The target was a CUB domain-containing protein from Onchocercidae, with the sequence: MNISGTPKCGGELWANKDYQTIESNDLNGNIHCVWRIRSEARVLIYVDELQLPCKETCTSYLELKFKEDMIPTGSRHCCGPPNVWIASEKDTIIIIYSTNTLIDGSGIWRFKLRYVLCKF

The starting binder was a nanobody, numbered sequentially along its chain: QVQLVESGGGLVQAGGSLRLSCAASGRITKDFAMGWFRQAPGKERESVAAIILNGPLTHYADSVKGRFTISRDNSKNTVYLQMNSLKPEDTAVYYCAAAERPSGYEPEDFQYWGQGTQVTVSS

This is the structural model for those sequences.
Amino acid sequence: MNISGTPKCGGELWANKDYQTIESNDLNGNIHCVWRIRSEARVLIYVDELQLPCKETCTSYLELKFKEDMIPTGSRHCCGPPNVWIASEKDTIIIIYSTNTLIDGSGIWRFKLRYVLCKF
Amino acid sequence: QVQLVESGGGLVQAGGSLRLSCAASGRITKDFAMGWFRQAPGKERESVAAIILNGPLTHYADSVKGRFTISRDNSKNTVYLQMNSLKPEDTAVYYCAAAERPSGYEPEDFQYWGQGTQVTVSS
Repeated sequence: MNISGTPKCGGELWANKDYQTIESNDLNGNIHCVWRIRSEARVLIYVDELQLPCKETCTSYLELKFKEDMIPTGSRHCCGPPNVWIASEKDTIIIIYSTNTLIDGSGIWRFKLRYVLCKF
Repeated sequence: QVQLVESGGGLVQAGGSLRLSCAASGRITKDFAMGWFRQAPGKERESVAAIILNGPLTHYADSVKGRFTISRDNSKNTVYLQMNSLKPEDTAVYYCAAAERPSGYEPEDFQYWGQGTQVTVSS
């Protein structure tokens, strides 16, 4: 949630040679957080942890936008992590963490991912 | 904790083909990158090809694009370099390398190295 006066989530991030992380930490309830990760080249990410309700159509999700065109919905993941490295087509990845307690109820929902500058 | 063993080098005539293999053992997982590097006498070690084992990314040096193909068999923790249309300038010791933290394809991006296998291309 990126509203002034509440716990911060989301923001602009810069990938460099050192691995860095994004994680849900203490985010609870209806959450909609957006991170934009940029770099001088490509961005490489790996989702280390993902715990969200398992549904055919994800109602709570981690959305990864890694293609050049950012307008279409990216790949949405729930249940568990995708278990593959994901690289941006250009210099940017957008990460969206969205939880919907009205539909999915409360639970222990979380994610953790690492990101780095990718020169491939 | 990772050991790499290259094989498949040898002497071949120009225009010929060779397939190099690199068997990895120890604490290697599908999160690694692996690559092939080469060093000719009097020259610096250079990247030839690299692959992220569990992901879509490959890299090829401009001098080998269209002629060399890197591939993997994750069930055997092995990567291959298929070298076609070989030229005398491809003569070098070829090294396999692995990176626990994938990022780039330069020698400094890799932490584990094999002992190398000689490839000699005669004219």

Every structure and outcome described here was predicted by computation, and none was measured.

With P102K, in CDR3, the modelled interface deteriorated relative to the starting design, which remained the baseline. Pro102 had rested against target Trp85 and hydrogen-bonded through its backbone to target Tyr19. Lysine touched target Leu44 and Trp85 but lost that bond, and binder Asp31 lost its contacts with target Tyr46 and Trp85. The rigid proline may have held the loop in a useful shape.

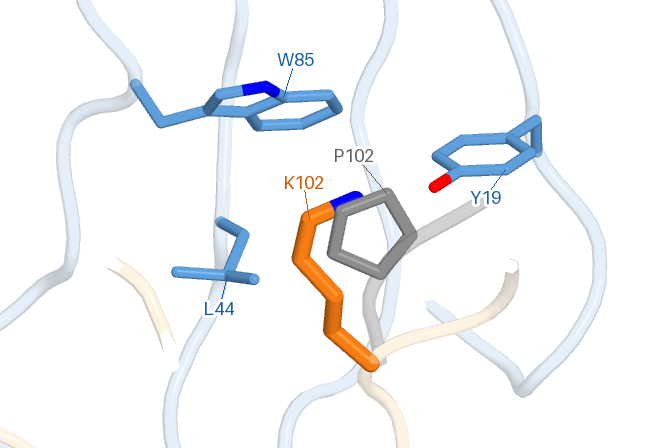
P102K beside target Tyr19, Leu44 and Trp85, with the old side chain gray, the new one orange and target residues blue. Each close-up shows one of several predicted models, with close polar atoms joined by dashes; the text counts only contacts that most of the models share.

The CDR2 change L57F made the modelled interface deteriorate sharply. Leucine had packed against target Ala87 and Phe120, whereas phenylalanine left Phe120 and lay along Trp85, Ile86 and Ala87. Binder Asn54 and Ser103 each lost a hydrogen bond to the target backbone, suggesting that the larger ring disturbed the wider fit.

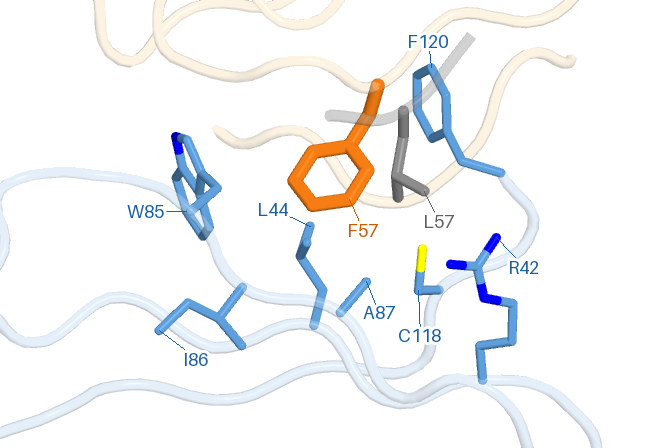
L57F with target Trp85, Ile86, Ala87 and Phe120.

L57T also caused a large deterioration. The shorter, more polar threonine kept contact with target Phe120 but not Ala87, so it probably filled the site poorly. Elsewhere, binder Asp31 lost its contacts, and binder Arg101 came close to the similarly charged target Arg114.

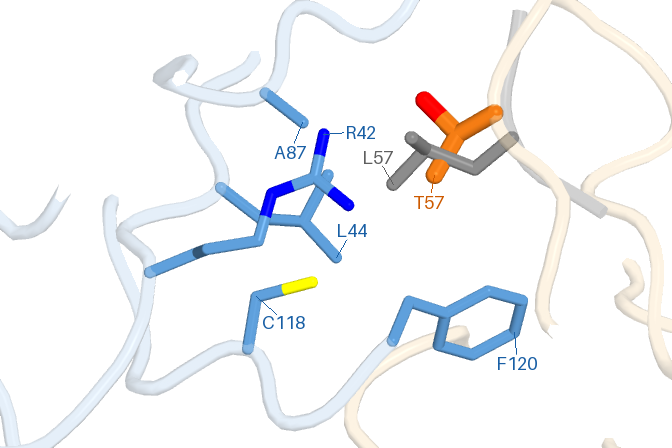
L57T with target Ala87 and Phe120.

In the L57A mutant, the modelled interface deteriorated severely. No reliable binding arrangement was predicted, so contacts could not be compared, although a single methyl group would be unlikely to span target Ala87 and Phe120 as leucine had.

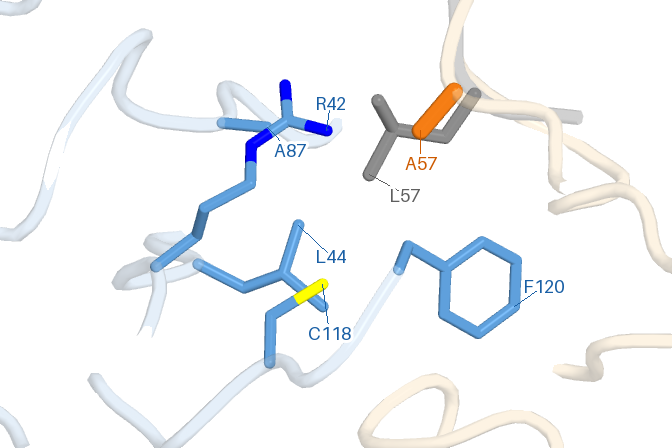
L57A near target Arg42, Ala87 and Phe120.

T58R, at the next CDR2 position, led to a deterioration. Threonine and arginine both only grazed target Phe120, and the sole gain was packing between binder Leu57 and target Arg42. These contacts did not explain the result.

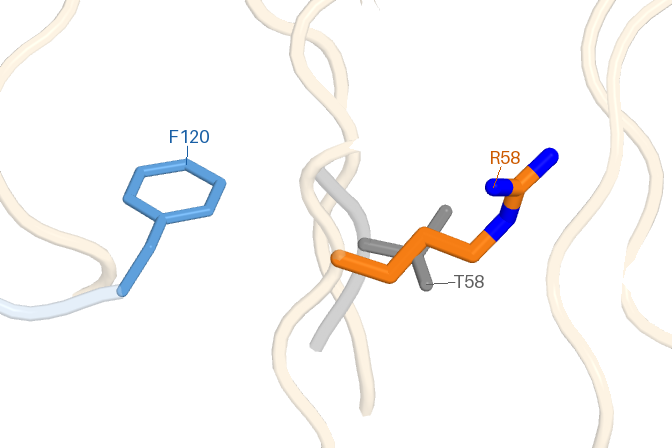
T58R beside target Phe120.

With S103G, in CDR3, the modelled interface improved. Glycine gave up serine's hydrogen bond to the backbone of target Leu117 but kept the backbone-to-backbone bond with target Lys119, while binder Leu57 gained contact with target Arg42. Having no side chain may have let the loop settle more easily against the target. This mutant became the baseline.

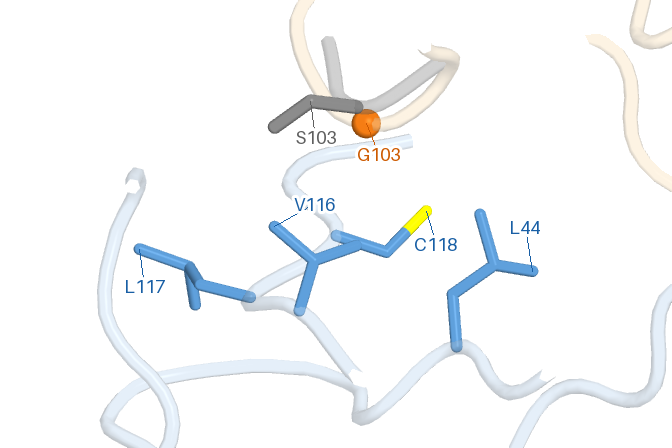
S103G with target Val116, Leu117 and Cys118.

E100D left the modelled interface essentially unchanged and was not retained. Neither glutamate nor the shorter aspartate made a lasting target contact from this CDR3 position, and the negative charge was preserved.

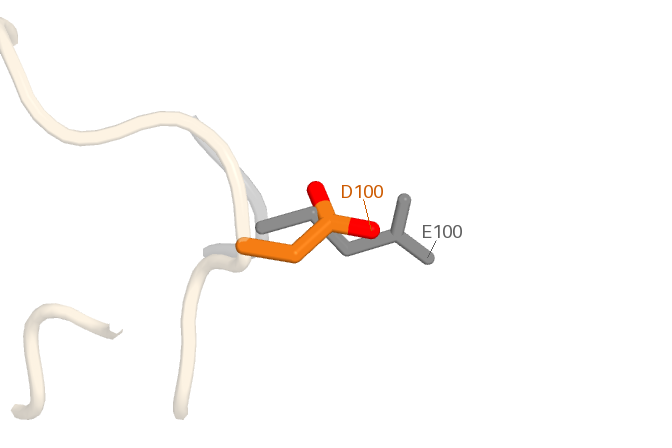
E100D, with no target residue close enough to be drawn.

After R101Y, also in CDR3, the modelled interface held about level. Arginine had leaned on target Tyr19; tyrosine instead touched target Lys17, Val116 and Leu117 and hydrogen-bonded to the Leu117 backbone. Binder Asp31 gained a salt bridge to target Arg114 but lost its packing on Tyr46 and its bond to Trp85. Gains and losses apparently balanced, and the baseline kept arginine.

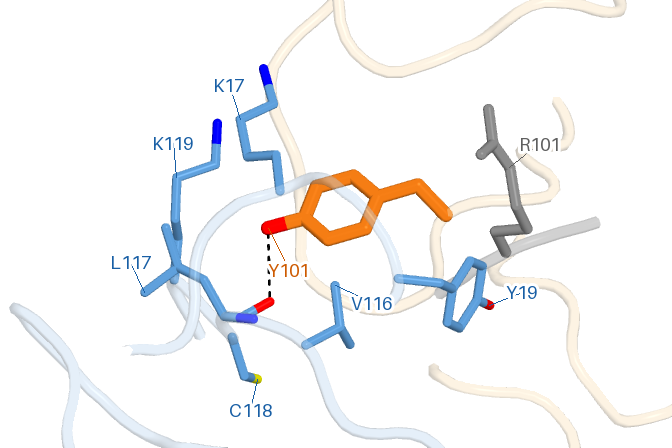
R101Y among target Lys17, Tyr19, Val116 and Leu117.

The modelled interface deteriorated markedly with L57N. Leucine had packed against target Arg42, Ala87 and Phe120, which asparagine merely brushed, and binder Asp31 lost contacts as well. Since the two side chains are similar in size, the polar amide was probably a poor substitute for hydrocarbon here.

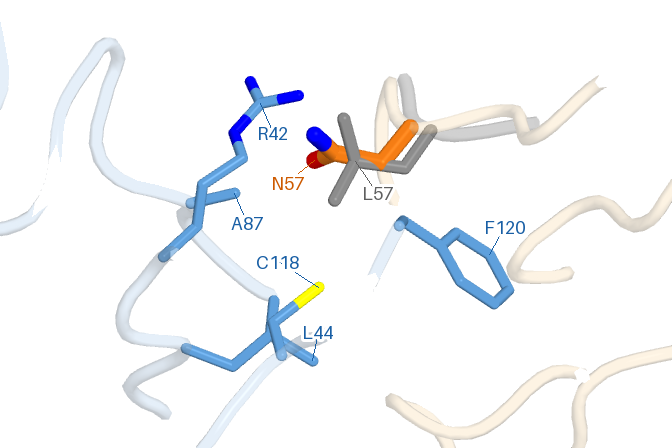
L57N with target Arg42, Leu44, Ala87 and Phe120.

N54Y, in CDR2, improved the modelled interface. Tyrosine kept the backbone pairing with target Trp85 but lost asparagine's packing on target Val84 and its bond to the Asn83 backbone. The gains lay in CDR1: binder Lys30 formed a backbone hydrogen bond to Trp85 as Asp31 lost its own. Asp31 also traded packing on target Tyr46 for a salt bridge with target Arg114 and a hydrogen bond to target Tyr19, which no longer bonded to binder Pro102. The benefit therefore seemed indirect. N54Y joined S103G in the baseline.

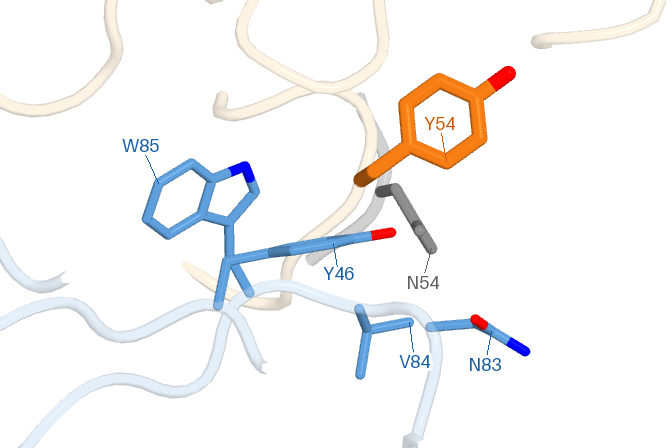
N54Y with target Tyr46, Asn83, Val84 and Trp85.

When Y105F removed a hydroxyl group from CDR3, the modelled interface deteriorated. Tyrosine had covered target Lys119 and Phe120, while phenylalanine reached only Phe120. Binder Ala50 and Ile52 also lost contact with Phe120, so the hydroxyl may have helped to position the cluster around that ring.

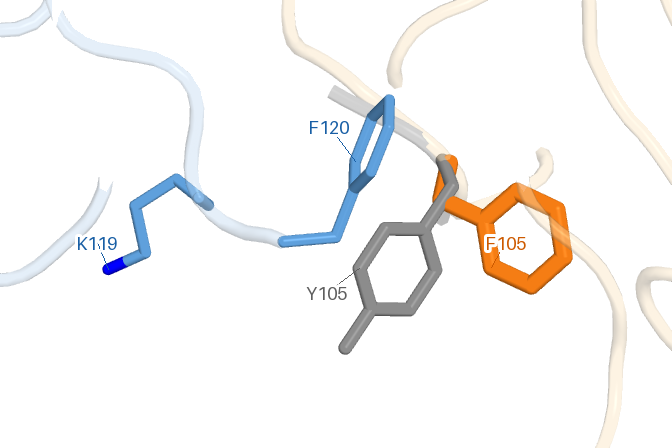
Y105F beside target Lys119 and Phe120.

The CDR2 mutant I52V showed a deterioration. Isoleucine had bridged target Leu44, Trp85 and Phe120, but valine, one carbon smaller, missed Leu44. This probably left a gap in the hydrophobic packing.

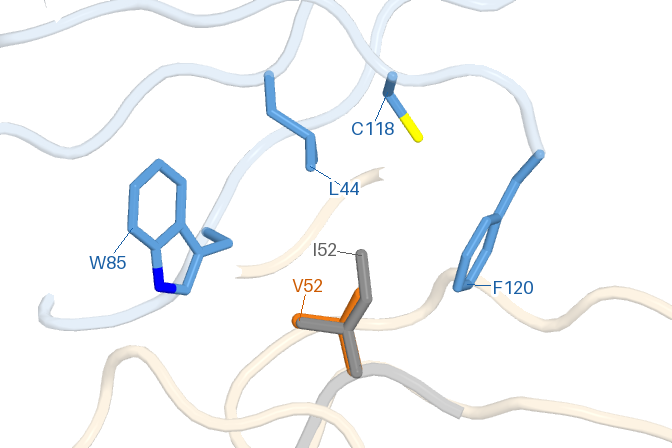
I52V with target Leu44, Trp85 and Phe120.

G103R brought a steep deterioration of the modelled interface. The backbone bond to target Lys119 survived, and only the packing of binder His59 on target Phe120 was lost, which hardly explained so large an effect. Crowding, or a positive charge near the target's lysines, may have contributed.

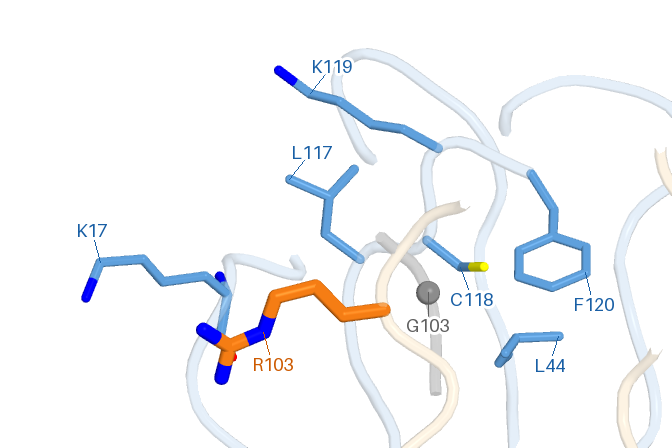
G103R near target Lys17, Lys119 and Phe120.

L57F was then made on the baseline carrying S103G and N54Y, and the modelled interface again deteriorated sharply. The ring touched target Ile86 and Ala87 but forfeited leucine's contacts with Arg42 and Phe120. The loss of Phe120 in both backgrounds suggested that shape mattered as well as hydrophobicity.

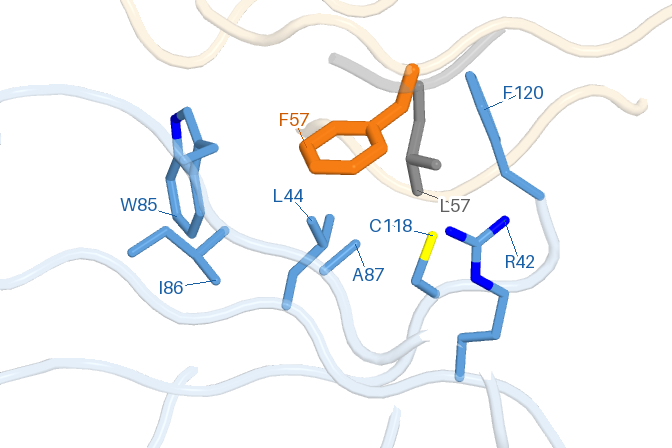
L57F with target Arg42, Ile86, Ala87 and Phe120.

With L57G, the deterioration was likewise large. Leucine's packing on target Arg42, Ala87 and Phe120 dwindled to a faint contact with Arg42, and binder Ile52 parted from target Trp85. Removing the side chain appeared to loosen the neighbouring packing too.

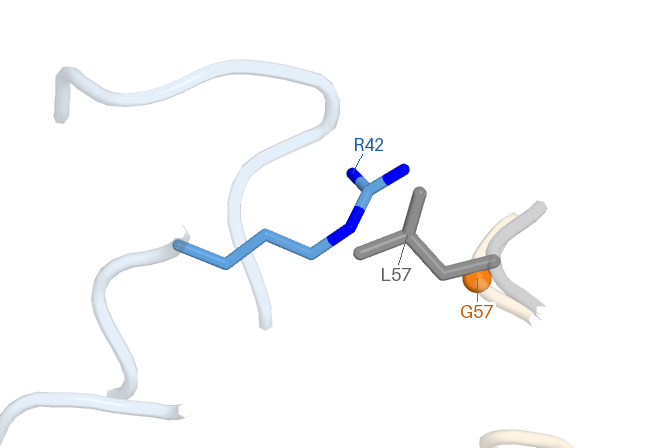
L57G near target Arg42, with the old binder laid onto the new pose.

Y54W caused the modelled interface to deteriorate. Tryptophan packed against target Leu44, Trp85 and Ala87 but lost the backbone pairing with Trp85 that asparagine and tyrosine had both maintained. Despite new packing elsewhere, binder Lys30, Asp31 and Ile52 lost their respective links to target Trp85, Arg114 and Leu44. The added nonpolar contact apparently did not repay these losses.

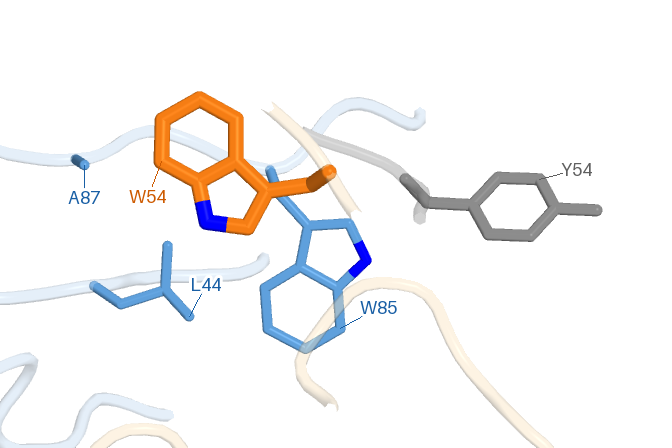
Y54W with target Leu44, Trp85 and Ala87.

Under D31W, in CDR1, the modelled interface deteriorated greatly. Aspartate had hydrogen-bonded to target Tyr19 and paired with target Arg114, whereas tryptophan found no stable partner. The binder shifted, gaining some packing, but its Lys30 lost the bond to target Trp85 and its Ile52 left target Leu44 and Trp85. A bulky, uncharged ring seemed ill suited to this polar site.

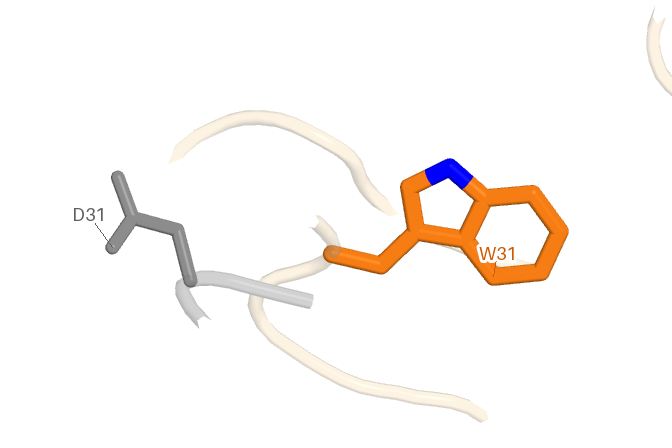
D31W, with the old binder laid onto the new pose and no target residue close enough to be drawn.

The best design overall carried S103G and N54Y, and its confidently predicted interface improved on that of the starting nanobody. Its sequence was: QVQLVESGGGLVQAGGSLRLSCAASGRITKDFAMGWFRQAPGKERESVAAIILYGPLTHYADSVKGRFTISRDNSKNTVYLQMNSLKPEDTAVYYCAAAERPGGYEPEDFQYWGQGTQVTVSS

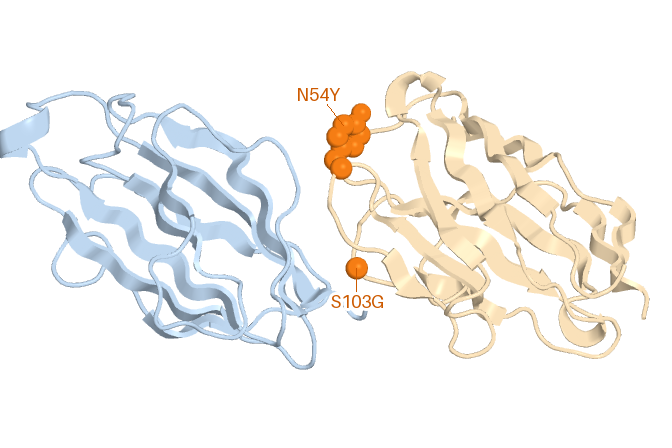
The final complex, with the target pale blue, the binder pale orange and the changes S103G and N54Y as orange spheres.

The predictions favored a binder that fitted closely around target Leu44, Trp85, Ala87 and Phe120. Binder Ile52 and Leu57 supplied branched aliphatic side chains, with leucine far ahead of every smaller, polar or aromatic replacement tried. Binder Ala50, His59 and Tyr105 completed the packing on Phe120, with tyrosine preferred to phenylalanine, and binder Pro102 lay against target Tyr19, Leu44 and Trp85.

Around this core, the predictions favored an acidic residue at binder position 31, facing target Tyr19 and Arg114, and backbone pairing with target Trp85 and Lys119. Of the residues tried at the two pairing positions, tyrosine did best at 54 and glycine at 103. The predictions argued against shortening binder Ile52, placing tryptophan at 31 or 54, or adding long, positively charged side chains at 58, 102 or 103.